Researcher: The target is a Dehalobacter protein containing a mannosyl-glycoprotein endo-beta-N-acetylglucosamidase-like domain.

Its sequence, possibly only part of the protein: MSDEQLKSYFAKVSTAAQLVEQKTGIPAALISAIMSWETAAGTNATSKYNNELGIKYVGQQYATAGKVAGMYAGYKTQADFANDVARILSINGYGYPNILKTAKSSPSQWGDIIRAWNASNWAEADYNVTEIVRRADIARSVQGVSVASGGTSGAISASNLFSTLGVENPSSMTQDELFKFAGIGALVVGVLALTK

The starting 90-residue minibinder: SHENTEKLEAKAEELVAKVQAGEDPSEDDYDELVQLGHKVLADHGIDISLEELRSIFNGNLEEIRKQGPVTPEKMIALIDNFKVAVLAKV

Where is the site?

Modeller: Mainly along the target's greasy C-terminal helix, Gln175 to Thr195. Residues numbered above 90 are always the target's, and substitutions always the binder's. All structures and outcomes here are computed, with effects judged by comparing predicted interfaces rather than measured.

Researcher: The first mutant has Pro72Ile and Leu87Val, in helix 4. Pro72 grazes Ala158, and Leu87 rests on Leu194. Should it keep, gain or lose binding?

Modeller: It is expected to keep it. Ile72 reaches target Ala11 and Phe162 while Val87 nearly leaves Leu194, perhaps an even trade. The starting design stays.

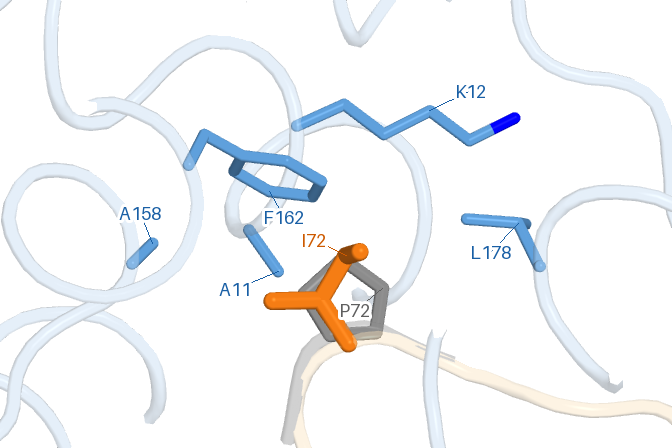
Pro72Ile near target Ala11, Ala158 and Phe162, with the old side chain gray, the new orange and the target blue. Each close-up shows one of several predicted models, with close polar atoms joined by dashes; a bond that most other predictions lack is treated as absent in the text.

Researcher: Val19 lies against Glu177 and Lys180, Tyr30 brushes Lys180 and Ile184, and Gly37 skims Val191. Does the binder attach better with Val19Lys, Tyr30Leu and Gly37Tyr?

Modeller: No, predicted binding is far worse, and no reliable pose emerges. Tyrosine may not fit where glycine sat, or lysine may repel Lys180, but no contacts confirm either.

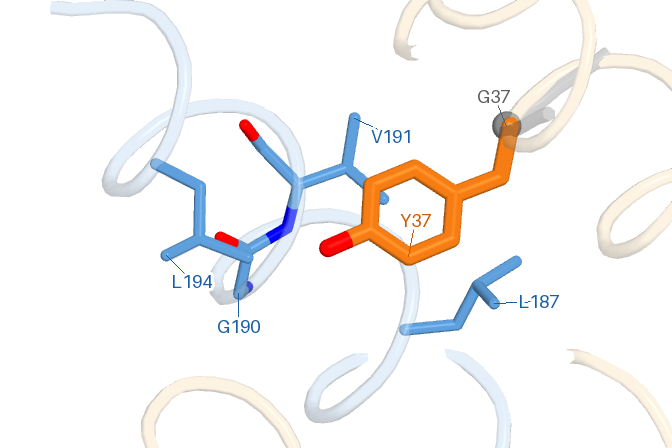
Gly37Tyr overlaid on the earlier pose, near target Leu187, Gly190, Val191 and Leu194.

Researcher: Glu9 grazes Leu192, loop residue Asp24 forms a salt bridge with Lys180 near the like-charged Asp176, and Gly45 has no stable partner. Is binding preserved, improved or reduced after Glu9Gln, Asp24Asn and Gly45Met?

Modeller: Preserved, in the prediction, so none is adopted. Gln9 meets Leu192, Asn24 hydrogen-bonds to Lys180, and Met45 stays free. Relief from repulsion may offset the lost salt bridge.

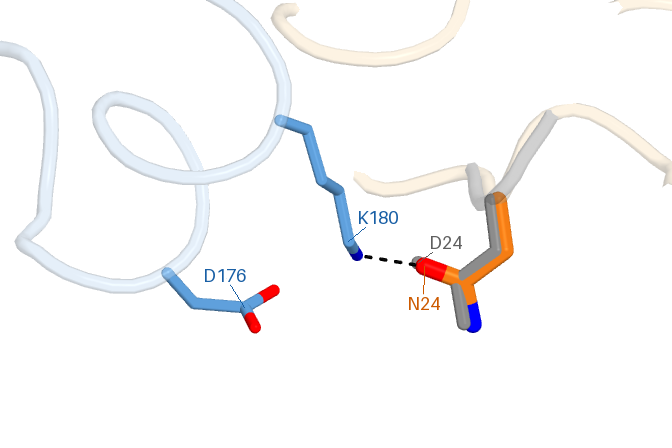
Asp24Asn beside target Asp176 and Lys180.

Researcher: In helix 1, Ala12 sits against Val188, with Glu9 just reaching Leu192. Can Glu9Gln with Ala12Gly out-bind the starting design?

Modeller: Yes, it is predicted to, becoming the best design so far. The binder shifts: Gln9 hydrogen-bonds to Thr164's backbone, Glu13 settles on Leu165, and Gly12 skims Leu165, Ile184 and Val188. Removing a methyl may permit this reseating, though neither substitution appears alone.

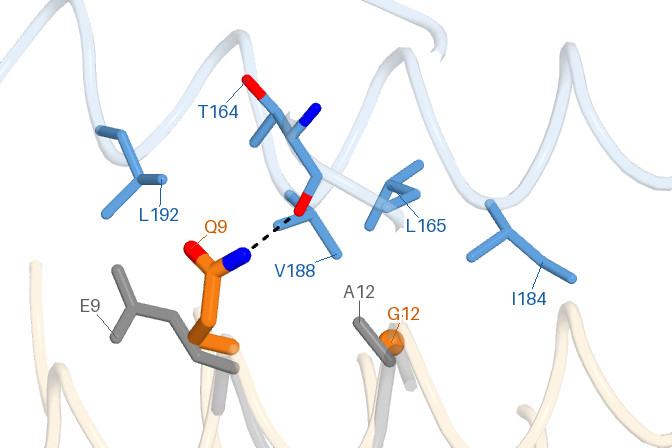
Ala12Gly and Glu9Gln near target Thr164, Leu165 and Val188.

Researcher: In that design, Phe82 of helix 4 covers Ala186, Leu187, Gly190 and Val191. Should Phe82Leu keep, gain or lose binding?

Modeller: It is expected to keep it, and is not adopted. Leu82 retains Leu187 and Gly190, while binder Met75 loses Ala182. A smaller hydrophobic group apparently suffices.

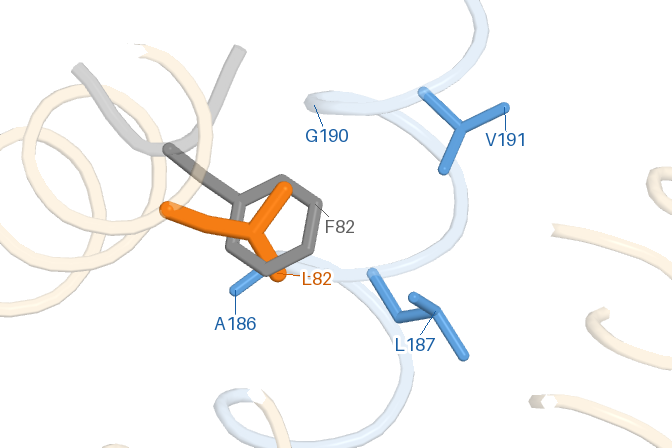
Phe82Leu against target Ala186, Leu187, Gly190 and Val191.

Researcher: Asp24 still pairs with Lys180, and Asn81 makes no lasting contact. Do Asp24Trp and Asn81Gln improve attachment?

Modeller: No, modelled attachment weakens. Trp24 leans on Lys180, and Gln81 remains unengaged. Since asparagine was tolerated at 24, bulk or the loss of polar bonding seems a likelier cause than lost charge.

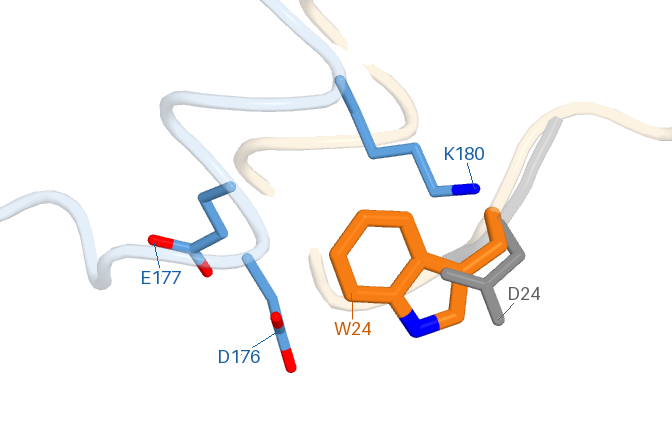
Asp24Trp near target Asp176, Glu177 and Lys180.

Researcher: Glu13 contacts Leu165, Phe57 in helix 3 contacts Leu187, and Glu73 has no regular partner. What happens to binding with Glu13Asp, Phe57His and Glu73Ala?

Modeller: It is predicted to fall. In a shifted pose, Asp13 only brushes Thr164 and Leu165, His57 keeps Leu187, and Ala73 stays free. Aspartate may be too short, or histidine too polar for a leucine neighbour.

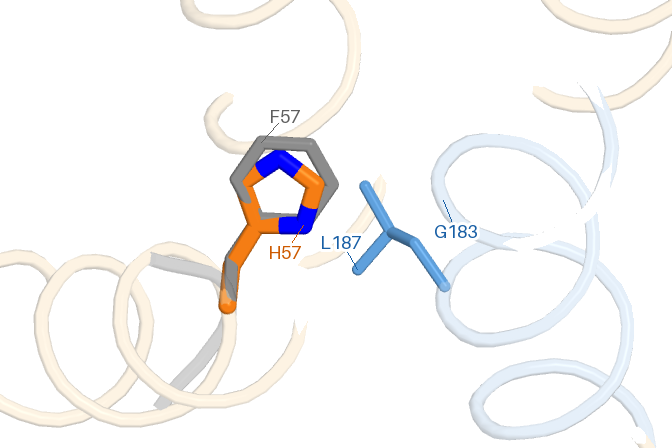
Phe57His beside target Gly183 and Leu187.

Researcher: Loop residue Val70 makes a backbone hydrogen bond to Gln175 and nestles against Leu178 and Phe179. Can Val70Ile beat the best design so far?

Modeller: No, it is a computed tie, so valine stays. Isoleucine makes the same contacts, probably because it is similarly branched and greasy. Elsewhere, binder Ile64 gains Ala182 while Arg65 and Leu78 lose packing.

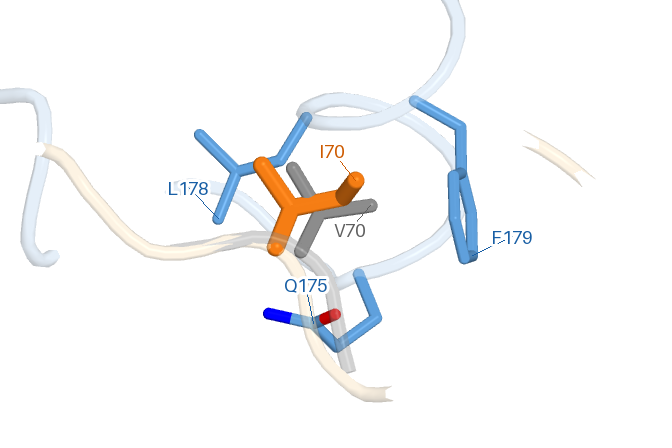
Val70Ile with target Gln175, Leu178 and Phe179.

Researcher: Val19 touches Glu177 and Lys180, Asp80 has no steady partner, and Lys83 lies along Gly190, Ala193 and Leu194. Should Val19Ala, Asp80Arg and Lys83Ala keep, gain or lose binding?

Modeller: A loss is expected. Arg80 reaches target Gln18, but Ala19 keeps only Lys180, and Ala83 only Leu194. The alanines probably give up useful hydrocarbon surface.

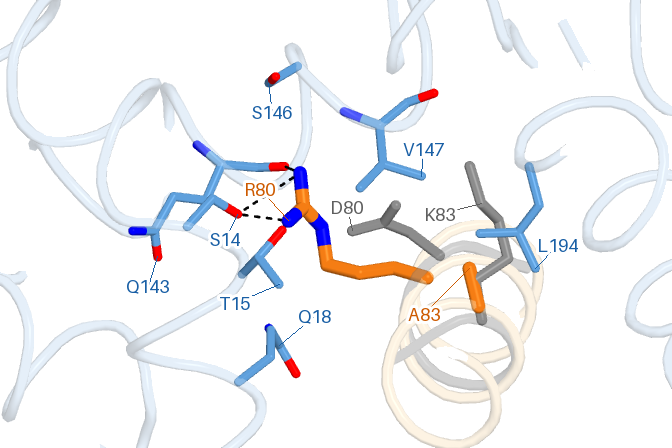
Asp80Arg and Lys83Ala near target Gln18, Ser146 and Leu194.

Researcher: Ile46 touches Leu194; Met75 sits among Leu161, Phe162, Leu178, Phe181 and Ala182; Phe82 covers the patch around Leu187. Is attachment better after Ile46Trp, Met75Val and Phe82Met?

Modeller: No, it is predicted to be worse. The pose moves, Trp46 adds a hydrogen bond to Leu194's backbone, and binder Pro72 meets Phe162. However, Val75 loses Phe162 and Leu178, and Met82 holds only Leu187, so thinner packing may outweigh those gains.

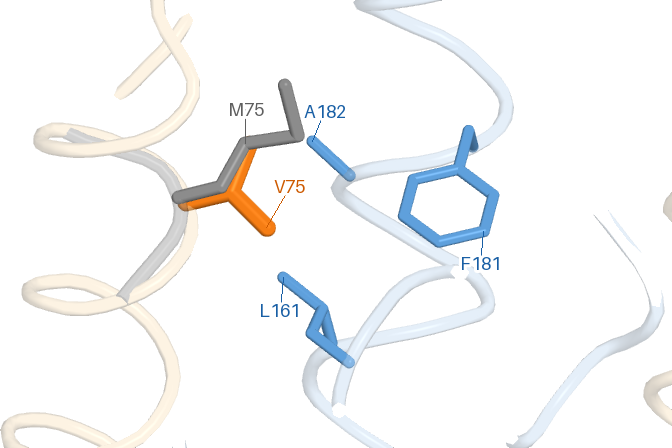
Met75Val beside target Leu161, Phe181 and Ala182.

Researcher: Asp80, in helix 4, holds nothing consistently. Does Asp80Asn preserve, improve or reduce binding?

Modeller: Computed binding is preserved, and aspartate stays. Asn80 merely grazes Val147, probably too lightly to matter.

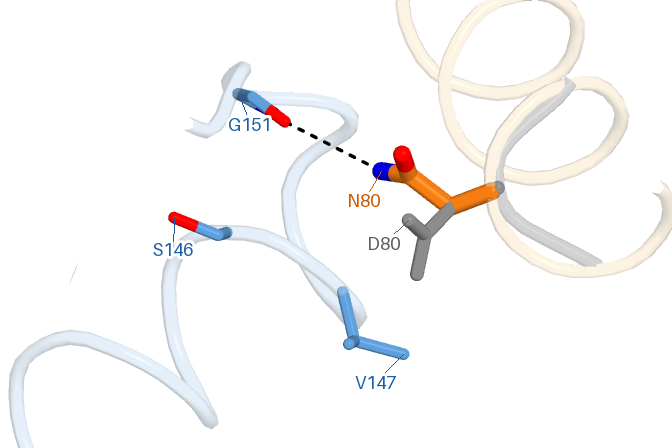
Asp80Asn near target Ser146, Val147 and Gly151.

Researcher: Gln20 brushes Gly166, Val167, Met173 and Glu177, while Lys83 spans Gly190, Ala193 and Leu194. Can Gln20Ala with Lys83Ala out-bind the best design so far?

Modeller: No, it falls short in the prediction. The binder shifts, Ala20 skims Glu177, and Ala83 keeps only Leu194. Both Lys83Ala mutants lose ground, suggesting that length matters there, though neither isolates it.

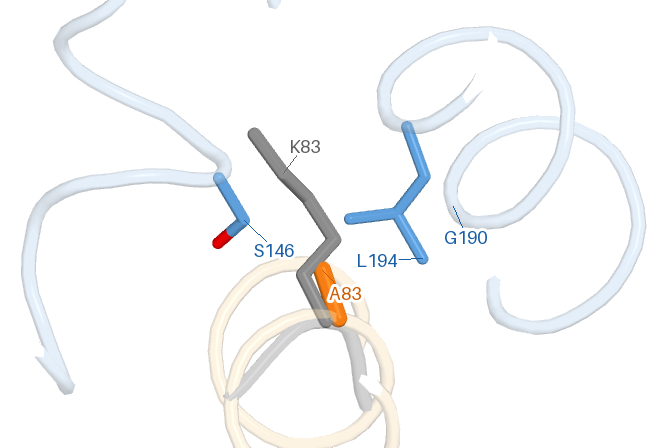
Lys83Ala near target Ser146, Gly190 and Leu194.

Researcher: Ile79, in helix 4, presses against Ile156, Leu161, Ala186 and Val189. Should Ile79Thr keep, gain or lose binding?

Modeller: It is expected to gain, and is carried forward. Thr79 keeps those partners except Leu161, while binder Met75 also loses Leu161 and Leu15 loses Ile184. These contacts do not explain the improvement.

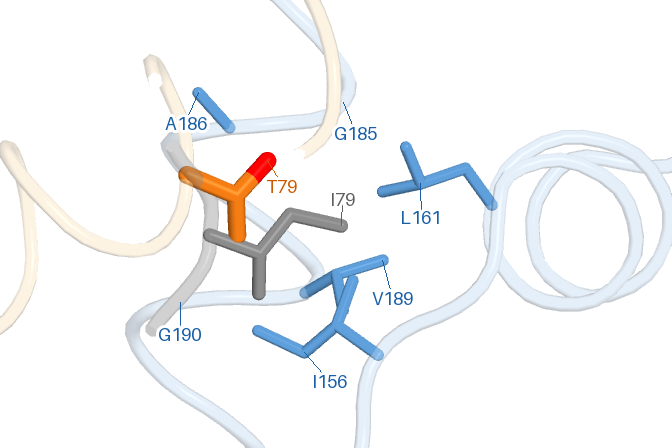
Ile79Thr among target Ile156, Leu161, Ala186 and Val189.

Researcher: Now loop residue Gly68 is unengaged, Asp80 grazes Ile156, and Lys83 still spans Gly190, Ala193 and Leu194. Does the binder attach better with Gly68Arg, Asp80Tyr and Lys83Met?

Modeller: Yes, as modelled, making this the best design so far. In a shifted pose, Arg68 brushes Phe179 and Tyr80 lies on Val145, Ser146 and Ile156. Met83 keeps lysine's partners and adds Val145 and Ile156. Large uncharged side chains plausibly suit this mostly nonpolar patch, but the credit belongs to the combination.

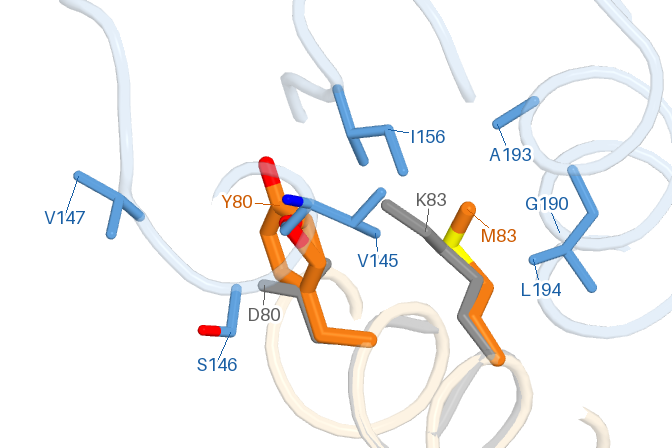
Lys83Met and Asp80Tyr near target Val145, Ser146, Ile156 and Leu194.

Researcher: Leu8, in helix 1, contacts Val188 and Val191. Is binding preserved, improved or reduced by Leu8Phe?

Modeller: Preserved, by prediction, so leucine stays. Phe8 adds Leu187, but binder Leu33, Val34 and Phe82 lose Ile184, Leu187 and Ala186 respectively, perhaps cancelling the benefit.

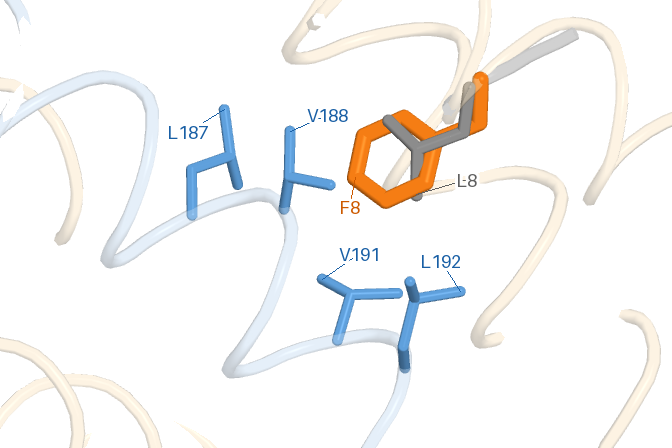
Leu8Phe against target Leu187, Val188 and Val191.

Researcher: Glu13 rests on Leu165. Can Glu13Lys surpass the best design so far?

Modeller: No, they tie in predicted binding, and glutamate stays. Lys13 also rests on Leu165, suggesting that this contact uses the side chain's carbon stem, whichever charge it carries.

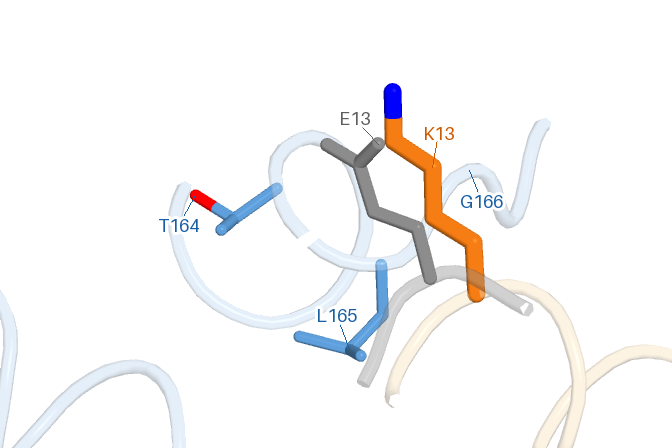
Glu13Lys beside target Thr164, Leu165 and Gly166.

Researcher: Which design is best overall?

Modeller: The one carrying Glu9Gln, Ala12Gly, Gly68Arg, Ile79Thr, Asp80Tyr and Lys83Met. Its predicted binding is far better than the starting design's, with a confidently modelled interface.

Its sequence: SHENTEKLQAKGEELVAKVQAGEDPSEDDYDELVQLGHKVLADHGIDISLEELRSIFNGNLEEIRKQRPVTPEKMIALTYNFMVAVLAKV

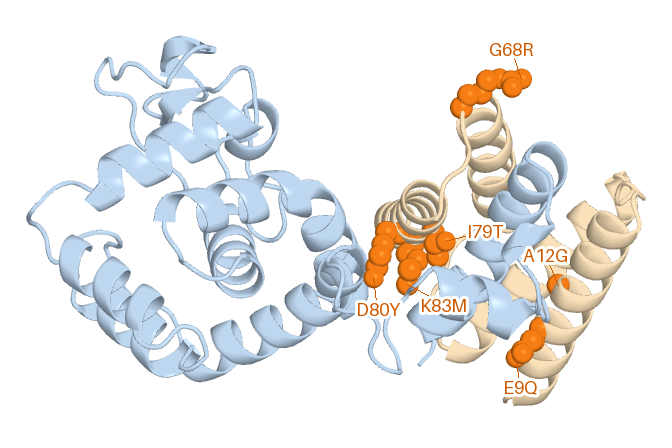
The final complex, with the target pale blue, the binder pale orange and substituted side chains as orange spheres.

Researcher: What does this target want from a binder?

Modeller: The predictions favor hydrophobic cover along its C-terminal helix, from binder Leu8, Val16, Leu33, Leu41, Phe57, Val70, Met75 and Phe82, with leucine tolerated at 82. They favor extending that cover to target Val145 and Ile156 with Tyr80 and Met83, which arrive together with Arg68, and they prefer threonine to isoleucine at 79. In and after helix 1, they favor Gln9 paired with Gly12, and apparently a long side chain at 13 and a small polar partner for target Lys180 at 24.

The warnings all come from combined substitutions, so individual blame is uncertain. The predictions disfavor mutants that shorten 13, 19, 75 or 83, make 57 polar or put tryptophan at 24, and above all the one combining Lys19, Leu30 and Tyr37.